# Shaping a minibinder for BRX1

The starting design was a helical, 73-residue minibinder directed at the metazoan ribosome biogenesis protein BRX1 homolog.

Target: MAKKRSIKEVETNGVQPKKKKTKKGKWTNKQRVLVFCSRGISHRARHLMLDIQTLLPHSKSETKLDRKDKLFIVNEVCEMKNCNKCVFFEMRKGQDLYMWFSCTPHGPSAKFLVENVHTMDELKLTGNSLKGSRPILSFDQHFDKTPQHSLLKEMFIQIFSTPCYHPKSKPFVDHVFSFSVEDNRIWFRNFQIVEEDGSLLEIGPRFVLNLIRVFEGSFGGATLYENPHYRSPNEYRRMIRKQAAQRYRARVESKQALEDRREANQDIPRDIYDVDDVFHTITQSDIDIAKARGGGGAK

Starting design: RRDDDDEDDEEEFEELLEEFEEENGEEGEEFRRYYRRNRKQFRRFARIWRRNGIGSLRMLFLIFLLKFRNYRQ

A model of the two together, with the target as the first chain:
């Protein structure tokens, strides 16, 4: 029956707040995101960054980082800007684009190679005619299948979710940020929701994230996960050179075989077979490429 | 209140841990032992994250799970 535990204060503490776990909701969705880059990113990479800044009206920007070899300094920049999340772009060799997503300053963070970038401008769709500021985040089921994908899902939710109270949001216009896992990569797409029928119109940007590593800290620290399917741009370029050398070697061997037949005094009309074999197998493809690049495209 | 927040964090983590154990048997039992050996570190991180509005308890659980799996290797 009654117990001195009227201090249960059950009534005071428990009832009206009946959701003690709501106090734990201080693991808050009020995220302050810094989006910026190091010096030396390409024009296209900068356009992608600007597209992302546009998609995240809750984000802040900052001047380019002078030296990217000390990424830990990004944590200090985030602190000065009062940001607890960061999206950071850097390039290597003038062509390899990397993105970092981080919970600053204590981690975790993840580094990605960025592939297949298509900015909103390049997609030439209805573009930026629609600027809803409250996205719906869609993740495919693969994000729930491994702890590393689940961790990334949580990070993306915290970074890409716009607070519902933002005064510039339009209630009629929503976007869907679609994250899907295909070919061991994360594909990002952005869709406008057509309010009348609920159909989706892709408006961009579009890009692919190839996970390199997940770190315990922010922009560093112990490795929590290393992607076994990651292949570096250097490795890819080495593979291309190896294939080209193999094709060159095959051509040299073919030419030598032809000269050996000619030295054996067997003269066969070459133009009948060489032209038909070469052009017949790839001629339409070569003509289309030549029109797009050299034959037709040159001023 | 600090002690209340720590207890709430541990209760929520315990729920996640129980779910993991139900699905993963012996790995779940080993992970529970790992968590208990590192409970001070968990509490420290949970307080820092809560105070600074960083992460979530689910994120912390996933980080510890990844650390545990690396430790087993």
């Amino acid at each position: 029956m009654a117990k001195k535990r009227s201090i249960k204060e059950v009534e005071t503490n428990g009832v009206q707040p009946k959701k003690k776990k709501t106090k734990k909701g201080k693991w808050t969705n009020k995220q302050r995101v810094l989006v910026f880059c190091s010096r030396g990113i390409s024009h296209r990479a900068r356009h992608l960054m600007l597209d992302i800044q546009t998609l995240l009206p809750h984000s802040k920007s900052e001047t380019k980082l002078d030296r990217k070899d000390k990424l830990f300094i990004v944590n200090e920049v985030c602190e000065m800007k009062n940001c607890n999340k960061c999206v950071f772009f850097e390039m290597r060799k003038g062509q390899d684009l990397y993105m970092w997503f981080s919970c600053t300053p204590h981690g975790p963070s993840a580094k990605f190679l960025v592939e297949n970038v298509h900015t909103m401008d390049e997609l030439k769709l209805t573009g930026n005619s629609l600027k809803g500021s409250r996205p719906i985040l869609s993740f495919d089921q693969h994000f729930d299948k491994t702890p590393q994908h689940s961790l990334l899902k949580e990070m993306f939710i915290q970074i890409f979710s716009t607070p519902c109270y933002h005064p510039k949001s339009k209630p009629f216009v929503d976007h869907v940020f679609s994250f899907s896992v295909e070919d061991n990569r994360i594909w990002f797409r952005n869709f406008q929701i057509v309010e009348e029928d609920g159909s989706l119109l892709e408006i961009g940007p579009r890009f692919v994230l190839n996970l390199i590593r997940v770190f315990e800290g922010s922009f560093g620290g112990a490795t929590l996960y290393e992607n076994p399917h990651y292949r570096s741009p250097n490795e890819y370029r080495r593979m291309i050179r190896k294939q080209a050398a193999q094709r060159y070697r095959a051509r040299v061997e073919s030419k030598q075989a032809l000269e050996d037949r000619r030295e054996a005094n067997q003269d066969i009309p070459r133009d009948i077979y060489d032209v038909d074999d070469v052009f017949h197998t790839i001629t339409q493809s070569d003509i289309d490429i030549a029109k797009a690049r050299g034959g037709g495209g040159a001023k | 209140r600090r002690d209340d927040d720590d207890e709430d964090d541990e209760e929520e983590f315990e729920e996640l841990l129980e779910e993991f154990e139900e699905e993963n048997g012996e790995e779940g039992e080993e992970f529970r032992r790992y968590y208990r050996r590192n409970r001070k570190q968990f509490r420290r991180f949970a307080r820092i994250w809560r105070r600074n509005g960083i992460g979530s308890l689910r994120m912390l659980f996933l980080i510890f799970l990844l650390k545990f799996r690396n430790y087993r290797q």

Binder helix 3 made most of the interface. Its M59, L62, I63, L65 and L66 covered a largely nonpolar target surface that included P108, P147, L151 and L224. Binder R58 and K67 formed salt bridges with target E154 and E216, respectively, and binder N70 hydrogen-bonded to the backbone of target T223 and L224. Helix 2 and the following loop reached target W27, N84, H106 and P108.

All structures and binding outcomes here were computed, and none was tested by experiment. Each step made substitutions in the incumbent, the best binder up to that point, and was judged against it.

## Step 1: L66Y

Predicted binding deteriorated after L66Y, and the incumbent was kept. Binder L66, in helix 3, had packed against target P147 and L224, whereas the variant could not be placed with confidence. Tyrosine's larger ring and polar hydroxyl may have fitted poorly between these nonpolar side chains.

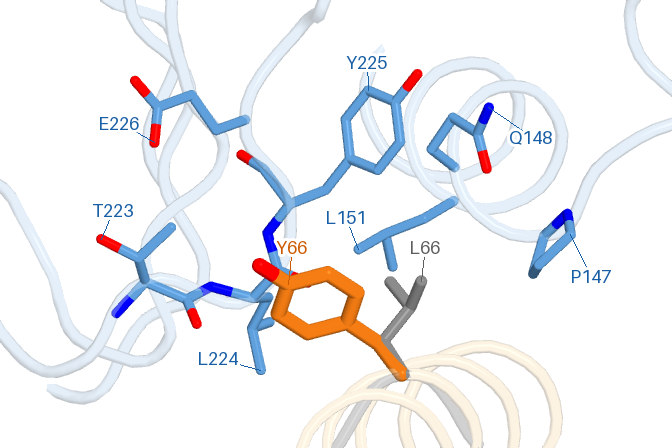
L66Y laid onto the earlier pose near target P147, L151 and L224, with the old side chain gray, the new one orange and target residues blue. In every panel, a dashed line is a polar contact in that particular model; the discussion ignores those that don't recur across predictions.

## Step 2: D9G+I54Y+K67G

The model suggested that D9G+I54Y+K67G lowered affinity, so the set was dropped. Binder D9 had only grazed target W27, I54 in the loop had rested on target N84, and K67 had contacted target E216 and L224. No reliable pose emerged for the variant. Glycine cannot form a salt bridge and tends to destabilize helices, but no single substitution could be blamed.

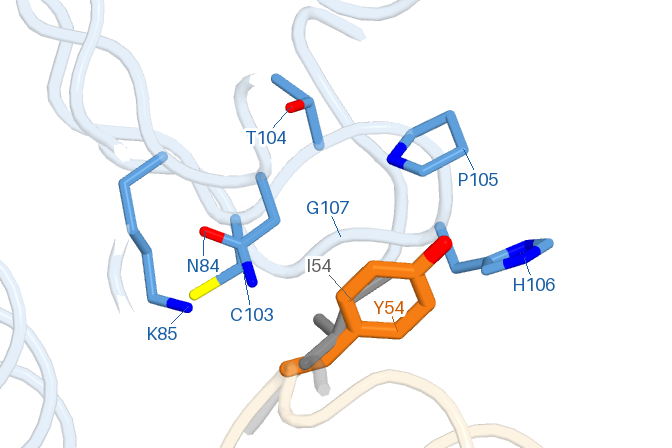
I54Y beside target N84, K85 and C103 through G107.

## Step 3: I48L+L57I

The I48L+L57I variant showed improved predicted binding and became the incumbent. In helix 2, L48 packed against target H106 as isoleucine had, while position 57 in helix 3 lost its contact with target W27. Binder N52 gained a hydrogen bond to target H106. Both substitutions changed branching without changing size, so a subtle repacking may have helped, though their contributions could not be separated.

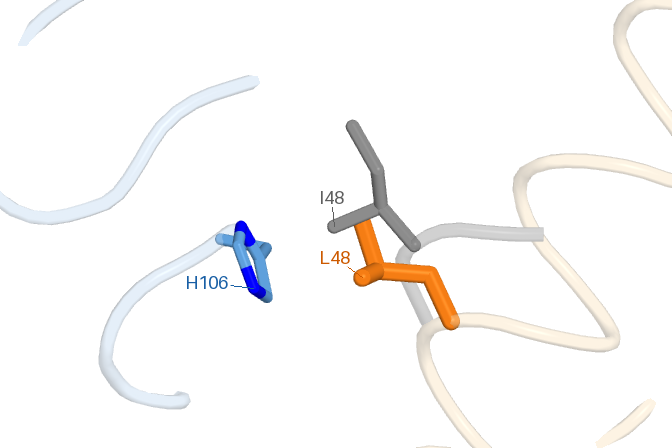
I48L next to target H106.

## Step 4: E7K+L66H+N70H

E7K+L66H+N70H left the modelled hold on the target much looser and was discarded. Binder E7 had made no lasting contact, but L66 had packed on target P147 and L224, and N70 had bonded to the target backbone. The variant's placement was uncertain. The histidines were the likelier cause, since both replaced interface residues.

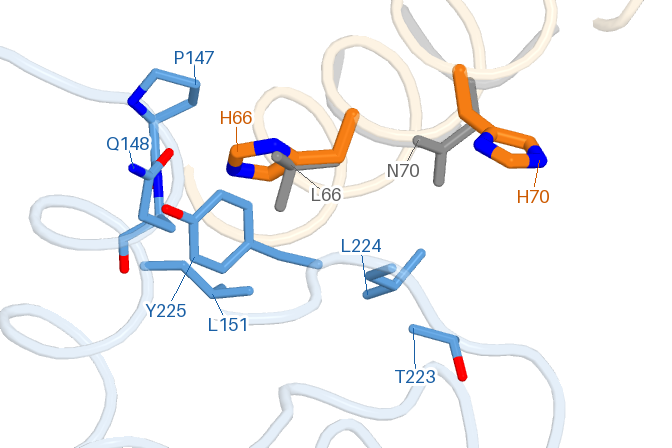
L66H and N70H laid onto the earlier pose near target P147, T223 and L224.

## Step 5: L66S

The binder with L66S was expected to bind far less avidly than the incumbent, which stayed. No dependable pose was found. Small, polar serine could hardly replace leucine's packing against target P147 and L224. Together with the tyrosine and histidine variants, this suggested a site suited to a medium-sized aliphatic side chain.

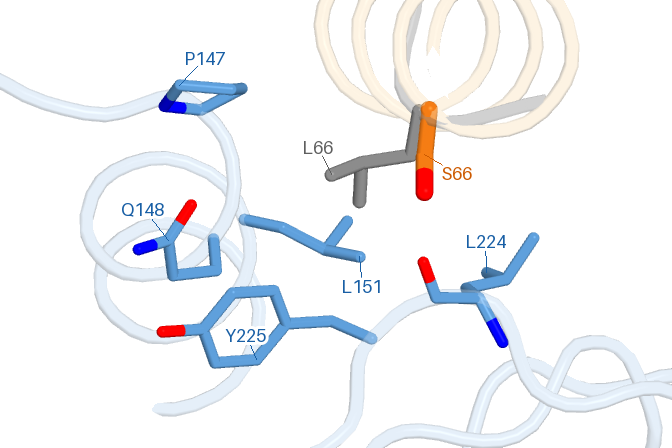
L66S laid onto the earlier pose near target P147, L151 and L224.

## Step 6: R39E+L62R

Computed binding deteriorated sharply after R39E+L62R, and neither substitution was kept. Binder R39 in helix 2 had no stable target contact, whereas L62 in helix 3 had lain against target P147, S150 and L151. The variant did not settle into a trustworthy pose. Burying arginine's charge there was plausibly costly, although the charge reversal at position 39 may have contributed.

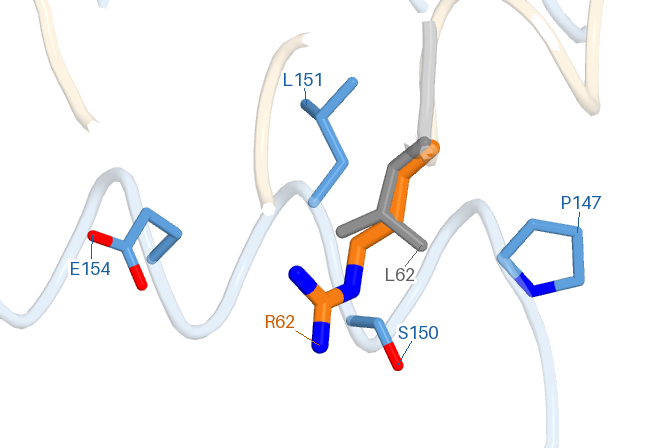
L62R beside target P147, S150, L151 and E154.

## Step 7: L48I+I54T+M59L

The model put affinity lower after L48I+I54T+M59L, leaving the incumbent in place. Binder I48 still touched target H106, T54 kept target N84 but lost C103, and L59 retained methionine's partners, target P108, L151 and E154.

Elsewhere, binder S56 gained a hydrogen bond to target E154, and binder R69 met target P147. However, binder N52 lost its bond to target H106, R58 its salt bridge to E154, and I63 its packing on L151. These losses may have outweighed the gains.

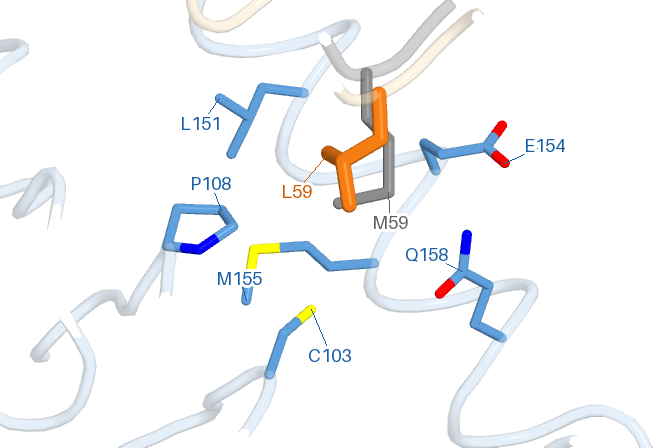
M59L among target P108, L151, E154 and M155.

## Step 8: N70K

The N70K variant showed greatly reduced predicted binding and was rejected. Binder N70 had hydrogen-bonded to the backbone of target T223 and L224. Lysine merely leaned on T223, and a new contact between binder R69 and target P147 evidently did not compensate. Asparagine's short amide, which can both donate and accept hydrogen bonds, probably matched this backbone better than a long, flexible amine.

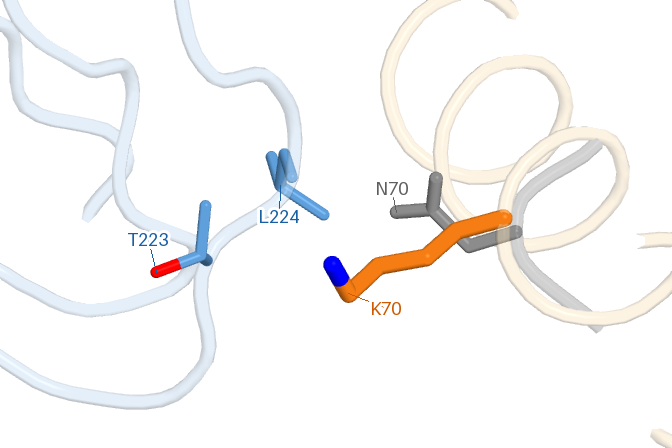
N70K beside target T223 and L224.

## Step 9: I54T

I54T alone tightened the predicted hold and was carried forward. The binder's loop residue had packed on target N84 and C103, and threonine kept only N84. The pose shifted, and binder N52 lost its hydrogen bond to target H106. A smaller, polar side chain may have suited the neighborhood of N84, but the contacts did not explain the gain. The setback in step 7 now pointed to L48I, M59L or the combination.

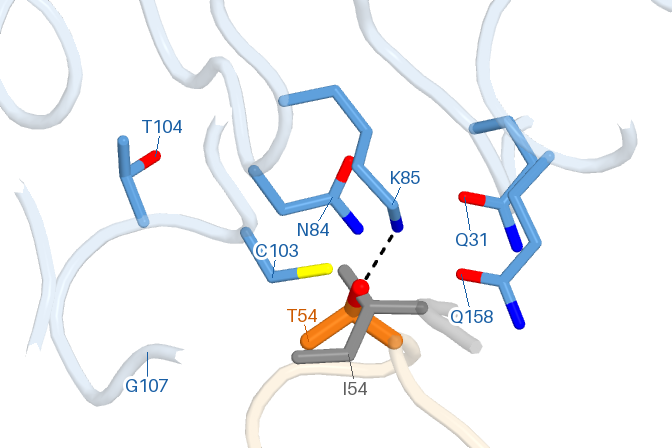
I54T near target N84, K85 and C103.

## Step 10: D5E

The binder with D5E was expected to bind more avidly and became the incumbent. Neither side chain at this helix 1 position made sustained contact with the target, although the pose moved. Glutamate favors helices more than aspartate does, so an indirect effect was possible, but the contacts offered no explanation.

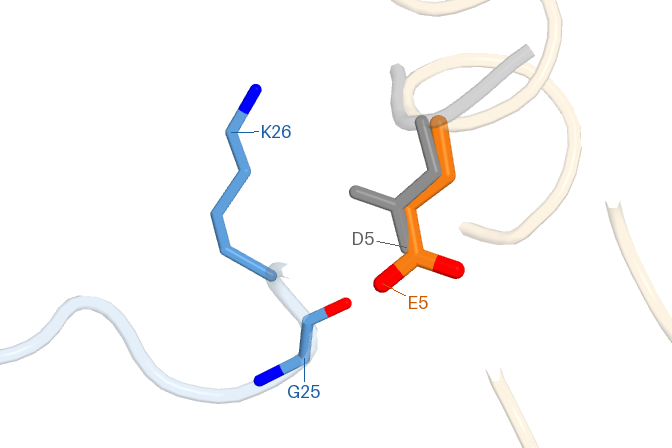
D5E with target G25 and K26.

## Step 11: N52S+M59L+N70A

Predicted binding fell steeply after N52S+M59L+N70A, and the set was abandoned. Binder N52, in helix 2, had made backbone hydrogen bonds with target R32 and N84, whereas serine only brushed them and H106. Binder L59 kept methionine's partners, but A70 lost the bonds to the target backbone.

Binder T54 and S56 gained hydrogen bonds to target K85 and E154, respectively. As in step 7, which shared M59L, binder R58 lost its salt bridge and I63 left target L151. Losing the anchor at position 70 probably added to the damage.

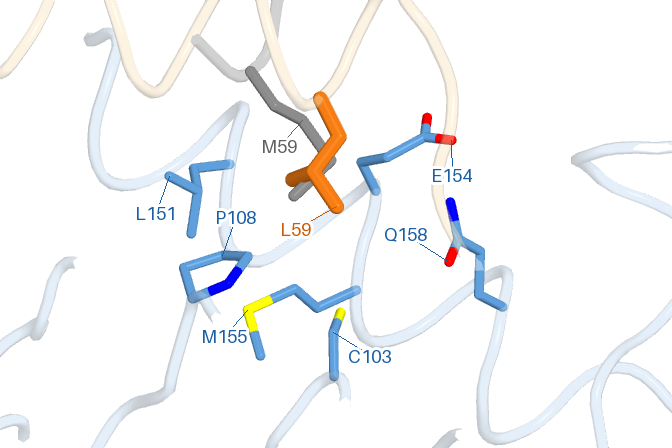
M59L near target C103, P108, L151 and E154.

## Step 12: N24F+N52S+I63F

The model suggested that N24F+N52S+I63F raised affinity, and all three were retained. Binder position 24 in helix 1 remained without a steady target partner. Binder S52 kept the backbone hydrogen bond to target N84 but not to R32. In helix 3, F63 held target P108 and L224 and exchanged L151 for E216. Its broad ring may have covered this surface better, though the gain belonged to the set. Serine at position 52 was evidently tolerable in this company.

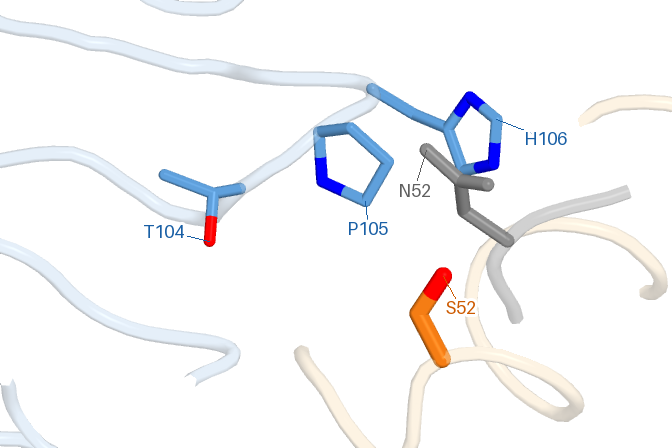
N52S near target T104, P105 and H106.

## Step 13: M59L+N70A

The M59L+N70A variant showed reduced predicted binding and was set aside. Binder M59 had reached target P108, L151, E154 and M155, while leucine reached only L151 and E154. Binder A70 scarcely touched target T223 and L224, and binder K67 lost its packing on target E216. Methionine's flexible reach and asparagine's hydrogen bonds both appeared useful, but the pair could not reveal which mattered more.

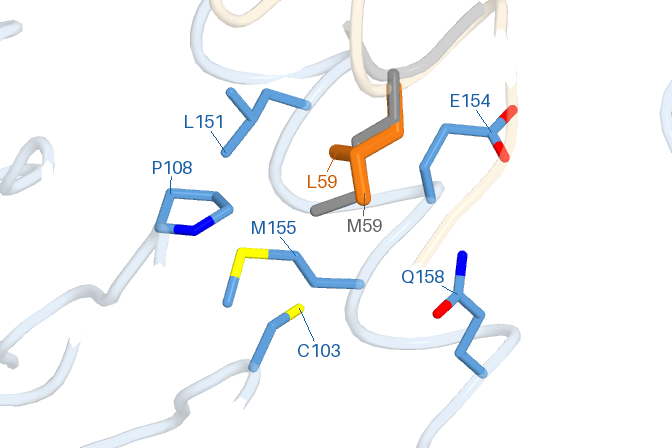
M59L facing target P108, L151, E154 and M155.

## Step 14: G53L

G53L left the modelled hold far looser, and the incumbent stood. The backbone of binder G53 had hydrogen-bonded to target Q31 and N84. With leucine, the binder adopted a different pose in which this residue had no consistent contact. Glycine probably allowed a loop conformation or close approach that a bulky side chain prevented.

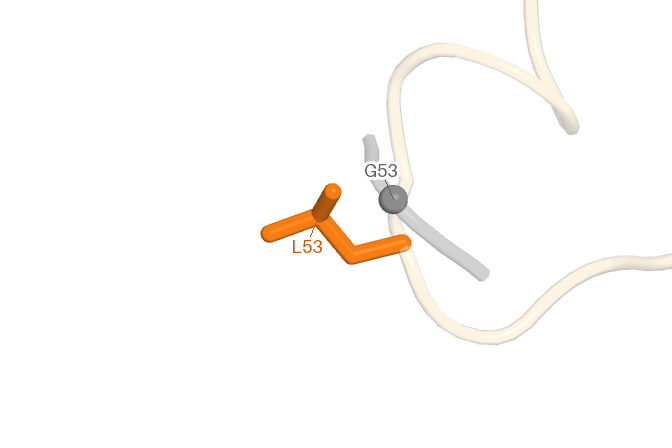
G53L, with the old binder laid onto the new pose and no target residue close enough to draw.

## The final design

The best design came from step 12 and carried D5E+N24F+I48L+N52S+I54T+L57I+I63F. It was predicted to bind far better than the starting design, with a confidently modelled interface.

Final design: RRDDEDEDDEEEFEELLEEFEEEFGEEGEEFRRYYRRNRKQFRRFARLWRRSGTGSIRMLFLFFLLKFRNYRQ

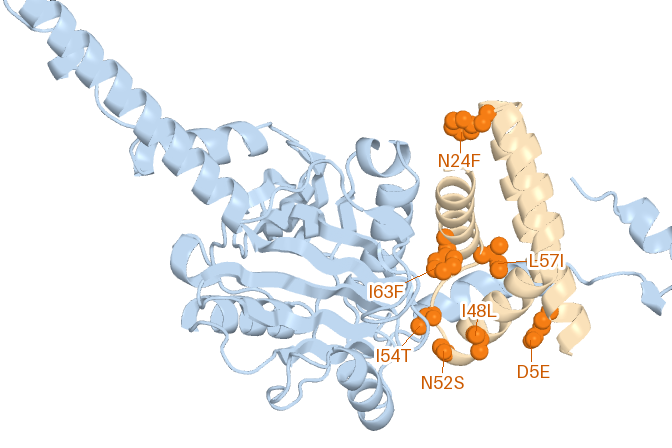
The final complex, with the target pale blue, the binder pale orange and side chains that differ from the start as orange spheres.

## What the target wanted

The predictions favored a nonpolar face on binder helix 3, set against target P108, P147, L151 and L224: methionine at 59, leucine at 62 and 66, and phenylalanine at 63. Evidence was clearest for L66, since the others changed only in combinations. Polar contacts bordered this face, with binder R58 and K67 pairing with target E154 and E216, and binder N70 bonding to the backbone of target T223 and L224.

Near target H106 and N84, the predictions favored threonine at binder position 54 and glycine at 53, and accommodated leucine at 48 and serine at 52. They disfavored bulk at 53, aromatic or polar replacements at 66, and lysine at 70. Less directly, they argued against charge at 62, leucine at 59, and stripping away the side chains at 67 or 70.